Fitting an antibody to a charged helix of an Lsr2 family protein

This site on an Lsr2 family protein from Microbacteriaceae posed a problem of mixed charge. Acidic and basic side chains sat close together on a helix, with polar loops alongside, and an antibody Fv had to accommodate them while displacing the water that kept them comfortable.

The target: MARKVVTTLVDDIDGTQIEEGQGETVPFALDGVNYEIDLSDDNAAKLRTALEDYVDKGRRVGRATTGKGAPRRSAGSAPKQDLSAAREWLREHGHKVSERGRISADLLEEYRAATS

The starting Fv: VH: DVQLQESGPSLVKPSQTLSLTCSVTGDSVTSQLWSWIRKFPGNRLEYMGYVRNDGSTYYNPSLKSRISITRDTSKNQYYLDLNSVTTEDTATYYCANGNLQYWGQGTLVTVSA VL: DIVLTQSPATLSVTPGNSVSLSCRASQSVYTALHWYQQKSHESPRLLIKAASTLLSGIPSRFSGSGSGTDFTLSINSVETEDFGMYFCQQGASHLETFGGGTKLEIK

A model of the two together, with the target as the first chain:
């Protein structure tokens, strides 16, 4: 007896069902956060079209660069979920932090050292 | 099987609002993106706009001030309203699903005095 | 607006011969280019999606190729039921657009 699992992909933007062998999962990043999104062929093209000017004008980065252009570390731009968790943890551990806005690098280092 | 059927008037006077209904069977109007397309005399097709599964809409910029696309989930229908029509809006109007695989039969709407 | 230019405007062919229809986009549409057939008094019928994927129920004599800006619909051994209008359509922008069409007619 053989078992067959049929997975039906759904476009994450509009709920369109994606037929087997069609569509794609597109990785992208923004502000140091990596995402994946399941898209129909049309919506994958729409994403690329929307970003076309930025890709055309942007500098392609394939490897870490030396000198002034290289990211010093990933401490400057945390994911939204990480910042919410960081604020909650810092408040629970006796720190005063704002409800919104930036968290100091010293406090973020404390959070990350305690949760790694 | 998804099936779509346009309904509405075949004749509309200039300056009035053209209102069409698309009845959907075989799928929920909230399950995917739904479109309106029209075909002018001379075989030119124009994409008019859509309503998404979350209720958000997109309208062709050339129609933006005149077009509205809405839906009624209890009737499983979605609608086209085109305000201030002129004779240049005379066309066959189609409803279709998001990937334009399933189309209605089309309804000819003539705009004349 | 992404402009799709179809050529030729009219293509006369004897049944049994093969033809190719061209669609060119004013900017890249990647593979989001689709082909439709429309016969008189009928709704458009999707033949090829995403440049090259043949829809279920469409005869295998139809095929599509291309990516980016240059696309081709091919019909091998045209049959009498194939005569009619053919349109390309792009889905690479929210304002989806259609080509002006190619009329395939009997020679």
């Amino acid at each position: 007896m053989a078992r067959k699992v049929v997975t039906t992909l759904v476009d994450d933007i509009d709920g369109t069902q994606i037929e087997e062998g069609q569509g794609e999962t597109v990785p992208f990043a923004l502000d140091g956060v990596n995402y994946e999104i399941d898209l129909s062929d049309d919506n994958a093209a729409k994403l690329r079209t929307a970003l076309e000017d930025y890709v055309d004008k942007g500098r392609r980065v394939g490897r870490a660069t030396t000198g002034k252009g290289a990211p010093r570390r990933s401490a400057g731009s945390a994911p939204k979920q990480d910042l919410s968790a960081a604020r909650e943890w810092l408040r629970e551990h006796g720190h005063k932090v704002s409800e919104r806005g930036r968290i100091s690098a010293d406090l973020l280092e404390e959070y990350r050292a305690a949760t790694s | 099987d998804v099936q779509l059927q346009e309904s509405g008037p075949s004749l509309v006077k200039p300056s009035q609002t053209l209102s069409l209904t698309c009845s959907v069977t075989g799928d929920s109007v909230t399950s995917q993106l739904w479109s309106w397309i029209r075909k002018f005399p001379g075989n030119r097709l124009e994409y008019m706009g859509y309503v998404r599964n979350d209720g958000s809409t997109y309208y062709n910029p050339s129609l933006k001030s005149r077009i509205s696309i809405t839906r009624d989930t209890s009737k499983n229908q979605y609608y086209l309203d085109l305000n201030s029509v002129t004779t240049e809006d005379t066309a066959t109007y189609y409803c279709a699903n998001g990937n334009l695989q399933y189309w209605g039969q089309g309804t000819l709407v003539t705009v004349s005095a | 607006d992404i402009v799709l230019t179809q050529s030729p405007a009219t293509l006369s062919v004897t049944p049994g011969n093969s033809v190719s229809l061209s669609c060119r986009a004013s900017q890249s549409v990647y593979t989001a280019l689709h082909w439709y057939q429309q016969k008189s008094h009928e709704s458009p019928r999707l033949l090829i999606k995403a440049a090259s994927t043949l829809l279920s129920g469409i005869p295998s004599r139809f095929s599509g190729s291309g990516s980016g800006t240059d696309f081709t619909l091919s019909i091998n051994s045209v049959e009498t039921e194939d005569f009619g209008m053919y349109f390309c359509q792009q889905g690479a922008s929210h304002l989806e657009t259609f080509g002006g069409g190619t009329k395939l007619e009997i020679k």

Numbering ran sequentially along each chain, without an antibody scheme. Every structure and effect described here was computed, not measured.

At the start, the light chain covered the target's helix from Asp41 to Thr49 and reached Gln22 in a loop, while the heavy chain met the loop around Asp14. Each variant was compared with the parent, the best design up to that point.

The first variant changed heavy-chain leucine 33 to phenylalanine and light-chain tyrosine 30 to aspartate, and the verdict was poorer predicted binding. Tyr30 had lain against the target's Ala45 and Arg48, while Leu33 only grazed its Asp14. No reliable pose emerged, leaving new contacts unknown, but a short carboxylate probably could not replace the ring's broad surface.

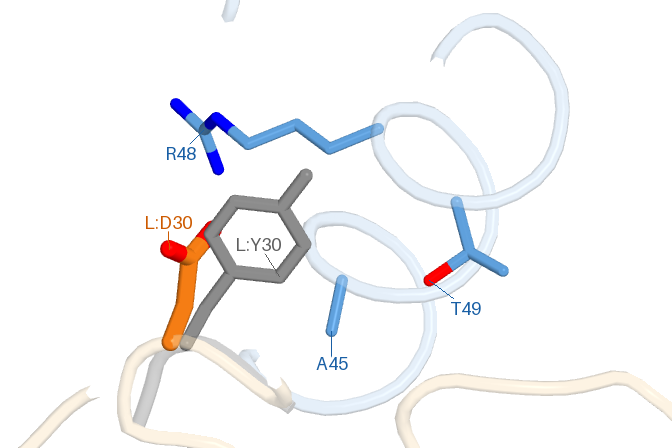
Light-chain tyrosine 30 to aspartate on the parent's pose near Ala45, Arg48 and Thr49, with the old side chain gray, the new one orange and target residues blue. In every panel, a dashed line is a polar contact in that particular model; the text counts only contacts that most of the models share.

Introduced into the parent, light-chain valine 29 to leucine and alanine 92 to glycine impaired predicted binding. Val29 had brushed the target's Ala45, whereas Ala92 packed against it and made a backbone hydrogen bond to Thr49. The variant's placement was uncertain; glycine may have cost both packing and loop rigidity.

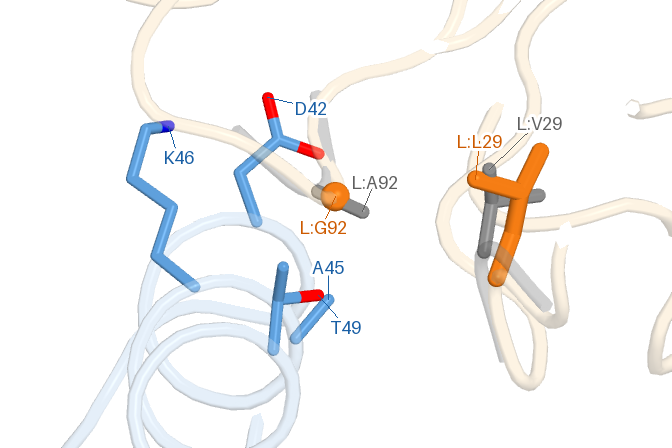
Light-chain alanine 92 to glycine and valine 29 to leucine on the parent's pose, near target Ala45, Lys46 and Thr49.

For predicted binding, light-chain threonine 53 to serine with serine 93 to tryptophan was about neutral, and the parent stayed. Ser53 still touched the target's Gln22, and Trp93 lay on Thr49 and Glu52 where serine had skimmed Lys46. At the target's Asp14, heavy-chain Leu33 gained packing and a backbone hydrogen bond while heavy-chain Asn53 lost its bond, so gains and losses may have cancelled.

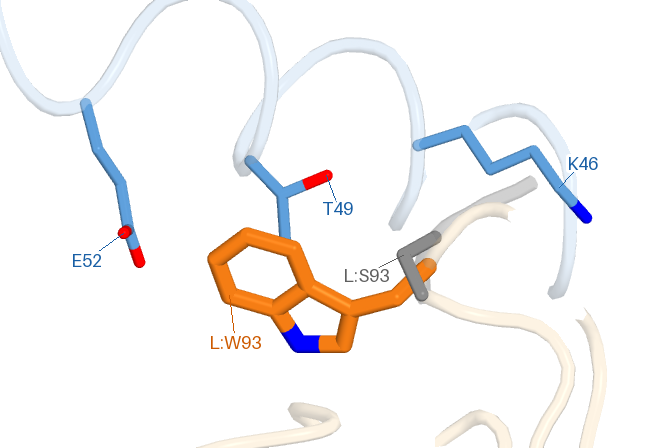
Light-chain serine 93 to tryptophan, with target Lys46, Thr49 and Glu52.

The form carrying heavy-chain asparagine 53 to tyrosine and light-chain glutamate 96 to tyrosine was predicted to grip less tightly. Asn53 had hydrogen-bonded to the backbone of the target's Asp14, and Glu96 had formed a salt bridge with its Lys46. Removing both polar anchors plausibly explained why no convincing complex appeared.

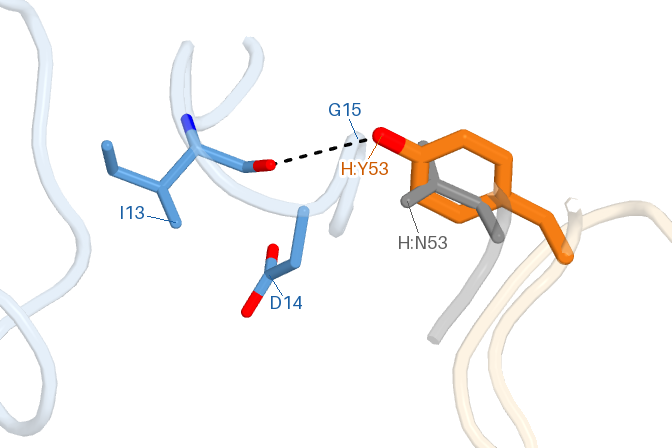
Heavy-chain asparagine 53 to tyrosine, beside target Ile13, Asp14 and Gly15.

When light-chain lysine 49 to phenylalanine and serine 93 to arginine were set against the parent, the predicted advantage went to the parent. Framework Lys49 and Ser93 had made only glancing contact with the target's Gln22 and Lys46, respectively. Arginine near Lys46 might have been repelled, but without a dependable pose the contacts gave no answer.

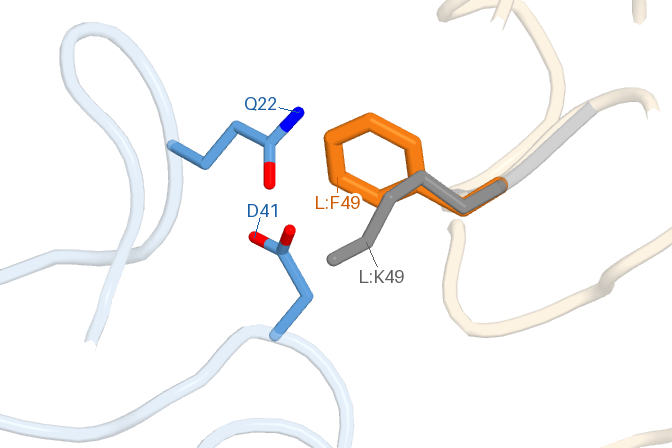
Light-chain lysine 49 to phenylalanine on the parent's pose, near target Gln22 and Asp41.

With heavy-chain glutamine 32 to isoleucine and light-chain histidine 94 to tyrosine, predicted binding came out essentially unaffected, and neither was kept. Ile32 packed against the target's Asp14, which glutamine had hardly reached, and Tyr94 rested on Lys46 as histidine had. Heavy-chain Arg52 gained a hydrogen bond to the target's Ile13 backbone, but heavy-chain Asn53 let go of Asp14, apparently an even trade.

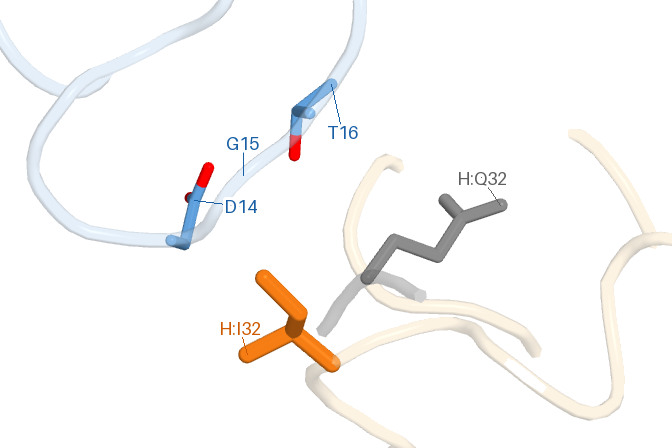
Heavy-chain glutamine 32 to isoleucine, with target Asp14, Gly15 and Thr16.

Swapping heavy-chain glutamine 32 to tyrosine and light-chain glutamate 96 to asparagine weakened modelled binding, and the docking became uncertain. A neutral amide would relieve the close approach of Glu96 to the target's like-charged Asp42, but would also forfeit the salt bridge to Lys46. The bridge may have mattered more, though a ring beside Asp14 could also have hurt.

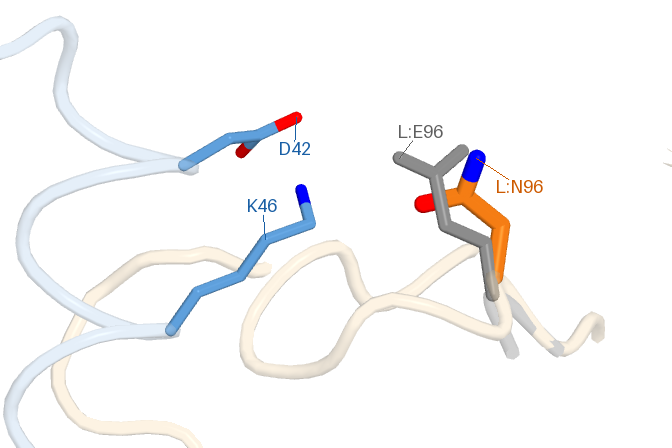
Light-chain glutamate 96 to asparagine on the parent's pose, near target Asp42 and Lys46.

Light-chain lysine 49 to asparagine with alanine 50 to arginine was detrimental to predicted binding. Lys49 had been marginal at the target's Gln22, but Ala50 sat directly against Asp41. Arginine complemented that acid in charge, yet yielded no trustworthy pose, perhaps for lack of room.

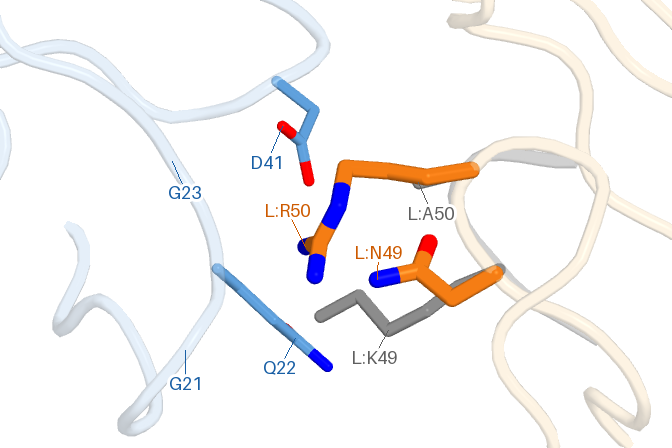
Light-chain alanine 50 to arginine and lysine 49 to asparagine on the parent's pose, near target Gln22 and Asp41.

The Fv with heavy-chain arginine 52 to leucine and light-chain glycine 91 to tyrosine was expected to hold the target more loosely. Arg52 had just reached the target's Ile13, and the Gly91 backbone had hydrogen-bonded to Lys46. A ring at so close an approach could have crowded the helix, although the variant's position was unresolved.

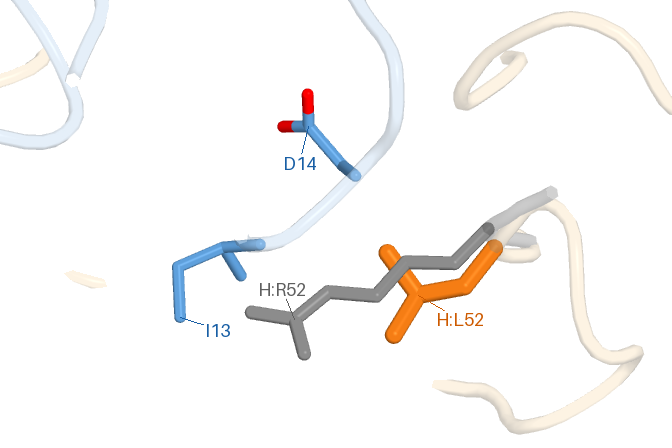
Heavy-chain arginine 52 to leucine on the parent's pose, near target Ile13 and Asp14.

Comparing light-chain tyrosine 30 to isoleucine plus alanine 50 to asparagine with the parent, the prediction favored the parent. No clear binding mode remained. Isoleucine presumably covered the target's Ala45 and Arg48 less well than a flat ring, and asparagine may have been too large against Asp41.

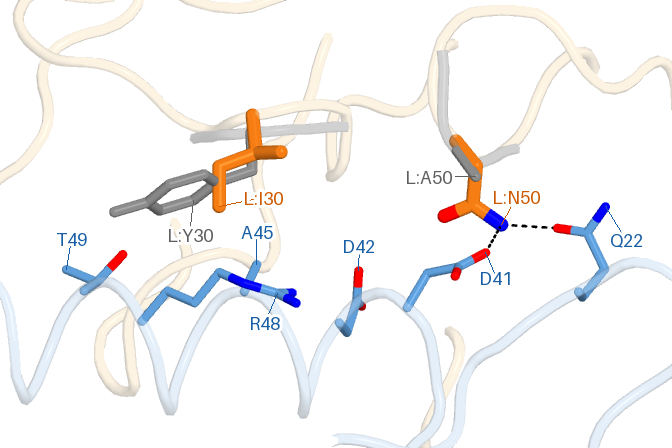
Light-chain tyrosine 30 to isoleucine and alanine 50 to asparagine, with target Asp41, Ala45 and Arg48.

For heavy-chain serine 31 to threonine and leucine 33 to isoleucine, the upshot was much the same predicted binding, so the parent stood. Thr31 lost serine's faint contact with the target's Asp14 and Gly15, while Ile33 settled against Asp14. This edge seemed to tolerate conservative changes.

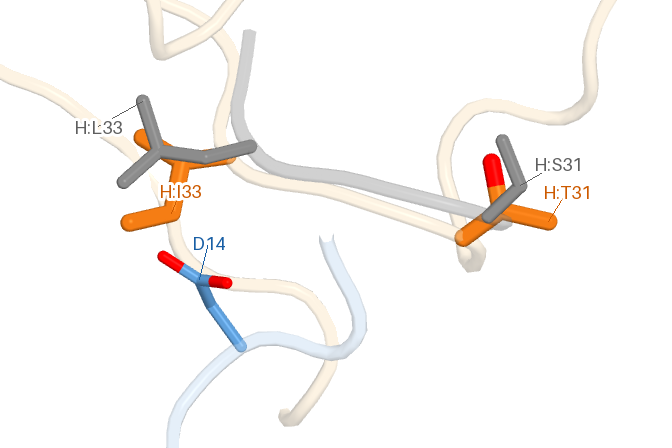
Heavy-chain leucine 33 to isoleucine and serine 31 to threonine, with target Asp14.

Placed in the parent, heavy-chain asparagine 53 to tyrosine and light-chain glutamate 96 to arginine reduced computed binding. Arginine might have paired with the target's Asp42, but it would also face Lys46 with a like charge. With the asparagine that bonded to Asp14 gone too, the Fv found no assured position.

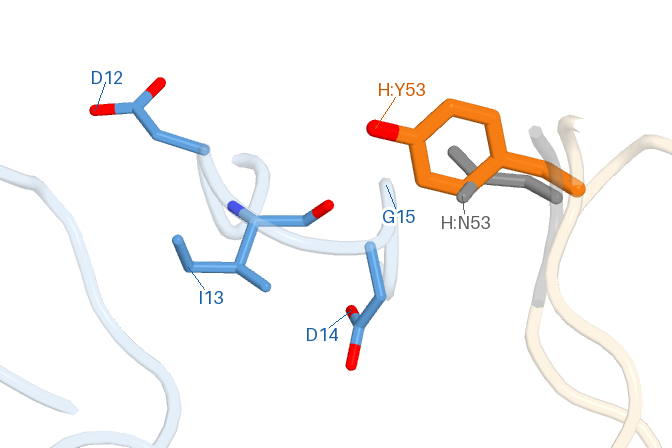
Heavy-chain asparagine 53 to tyrosine on the parent's pose, near target Ile13, Asp14 and Gly15.

As far as predicted binding went, heavy-chain leucine 33 to tyrosine with light-chain tyrosine 30 to arginine was harmful, and left the pose in doubt. Arg30 would put a positive charge where the ring had met the target's Arg48. Alternatively, Tyr33 may have been too bulky beside Asp14.

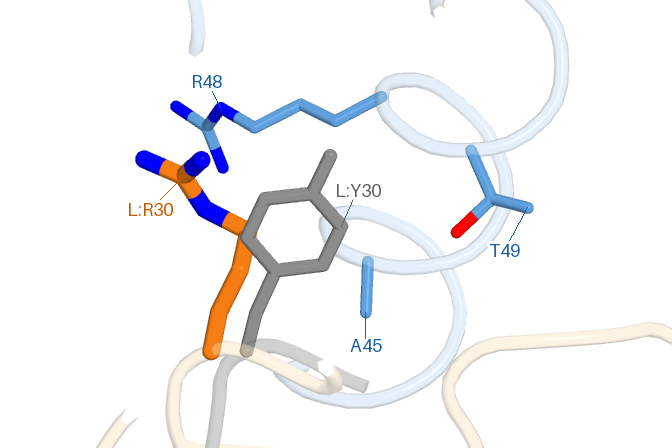
Light-chain tyrosine 30 to arginine, with target Ala45, Arg48 and Thr49.

The version with heavy-chain arginine 52 to isoleucine and light-chain alanine 92 to leucine had a weaker predicted grip and no settled orientation. Since glycine had also fared poorly at 92, alanine may have been just the size to meet the target's Ala45. However, losing Arg52 near the acidic Asp14 loop could equally have been responsible.

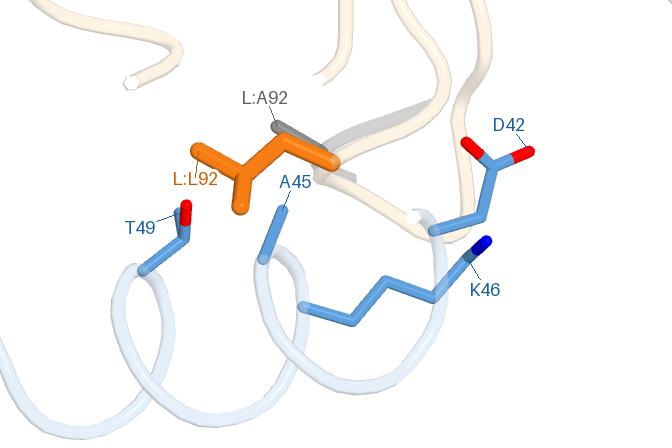
Light-chain alanine 92 to leucine on the parent's pose, near target Ala45, Lys46 and Thr49.

Heavy-chain leucine 33 to threonine and light-chain serine 93 to threonine, weighed against the parent, gave the predicted advantage to the variant, which became the new parent. Thr33 still only grazed the target's Asp14, and Thr93 added a light touch on Thr49 to that on Lys46. Small polar side chains may have suited these margins, but the contacts did little to explain the gain.

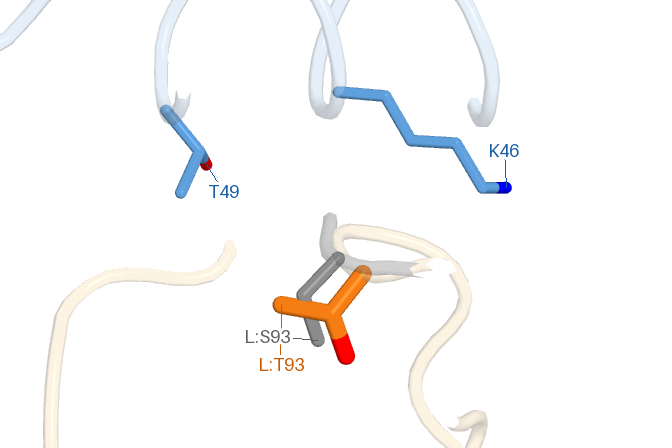
Light-chain serine 93 to threonine, with target Lys46 and Thr49.

The result for light-chain glutamine 27 to arginine with threonine 53 to asparagine was improved predicted binding, and both were carried forward. Gln27 had scarcely met the target's Thr49, whereas the longer, positive Arg27 formed a salt bridge with Glu52. Asn53 kept the packing on the target's Gln22. The bridge was the visible difference, though it was not tested alone.

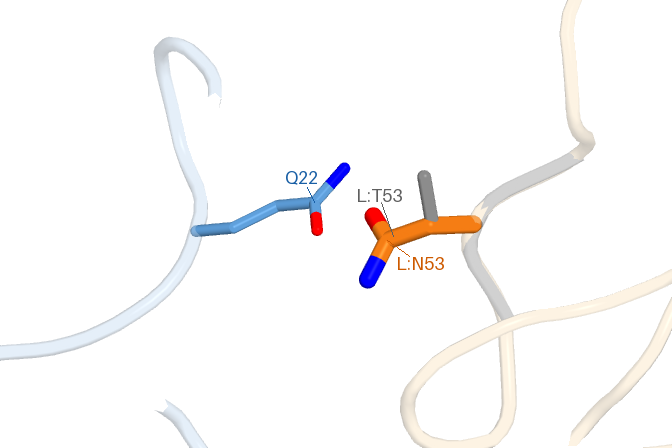
Light-chain threonine 53 to asparagine beside target Gln22, with the parent laid onto the variant's pose.

Changing heavy-chain glutamine 32 to arginine and light-chain arginine 27 back to glutamine severely impaired predicted binding. The reversion removed the bridge to the target's Glu52, and no credible pose showed Arg32 pairing with Asp14. Because earlier designs had docked with Gln27, Arg32 probably shared the blame.

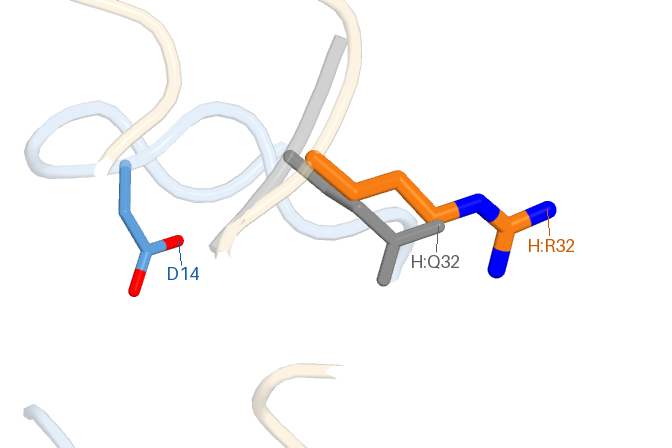
Heavy-chain glutamine 32 to arginine on the parent's pose, near target Asp14.

In terms of predicted binding, light-chain alanine 50 to serine with histidine 94 to leucine was beneficial, and both were kept. Ser50 preserved the packing on the target's Asp41 and added a hydrogen bond, apparently small enough to fit where arginine and asparagine may not have. Leu94 replaced histidine against Lys46, whose hydrocarbon stem could suit a nonpolar neighbor. Either change could have contributed.

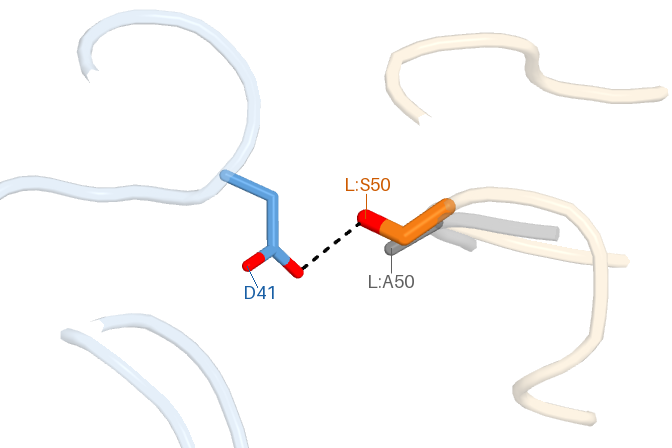
Light-chain alanine 50 to serine, with target Asp41.

That variant was the best overall, predicted to bind far better than the start, although its interface was only moderately certain. It carried heavy-chain Thr33 and light-chain Arg27, Ser50, Asn53, Thr93 and Leu94.

The final Fv: VH: DVQLQESGPSLVKPSQTLSLTCSVTGDSVTSQTWSWIRKFPGNRLEYMGYVRNDGSTYYNPSLKSRISITRDTSKNQYYLDLNSVTTEDTATYYCANGNLQYWGQGTLVTVSA VL: DIVLTQSPATLSVTPGNSVSLSCRASRSVYTALHWYQQKSHESPRLLIKSASNLLSGIPSRFSGSGSGTDFTLSINSVETEDFGMYFCQQGATLLETFGGGTKLEIK

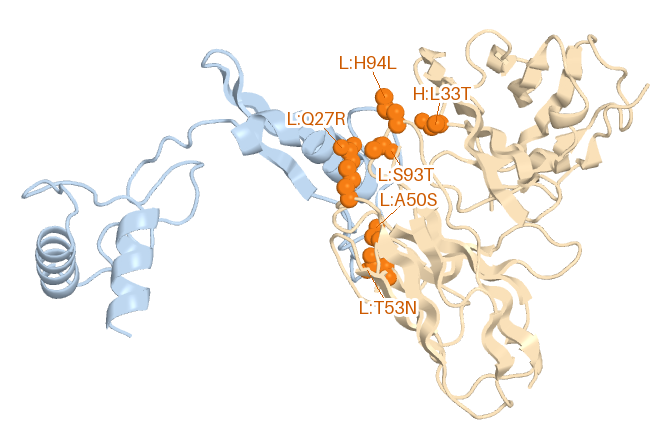
The final complex, with the target pale blue, the binder pale orange and side chains that differ from the start as orange spheres.

Allowing for the changes having come in pairs, the predictions favored a close, polar fit to the helix. On the light chain, that meant Glu96, Leu94 and the Gly91 backbone around the target's Lys46, hydrogen bonds from Ser50 to Asp41 and from His34 to Asp42, a tyrosine at 30 over Ala45 and Arg48, and a compact Ala92 against Ala45 and Thr49. Light-chain Arg27 looked useful, although its bridge to Glu52 was not among the final model's contacts. On the heavy chain, Arg52 and Asn53 held the target's Asp14. The predictions disfavored removing the acid opposite Lys46, replacing light-chain Tyr30, adding bulk at light-chain 50, 91 or 92, and putting aromatic rings or an extra arginine beside Asp14.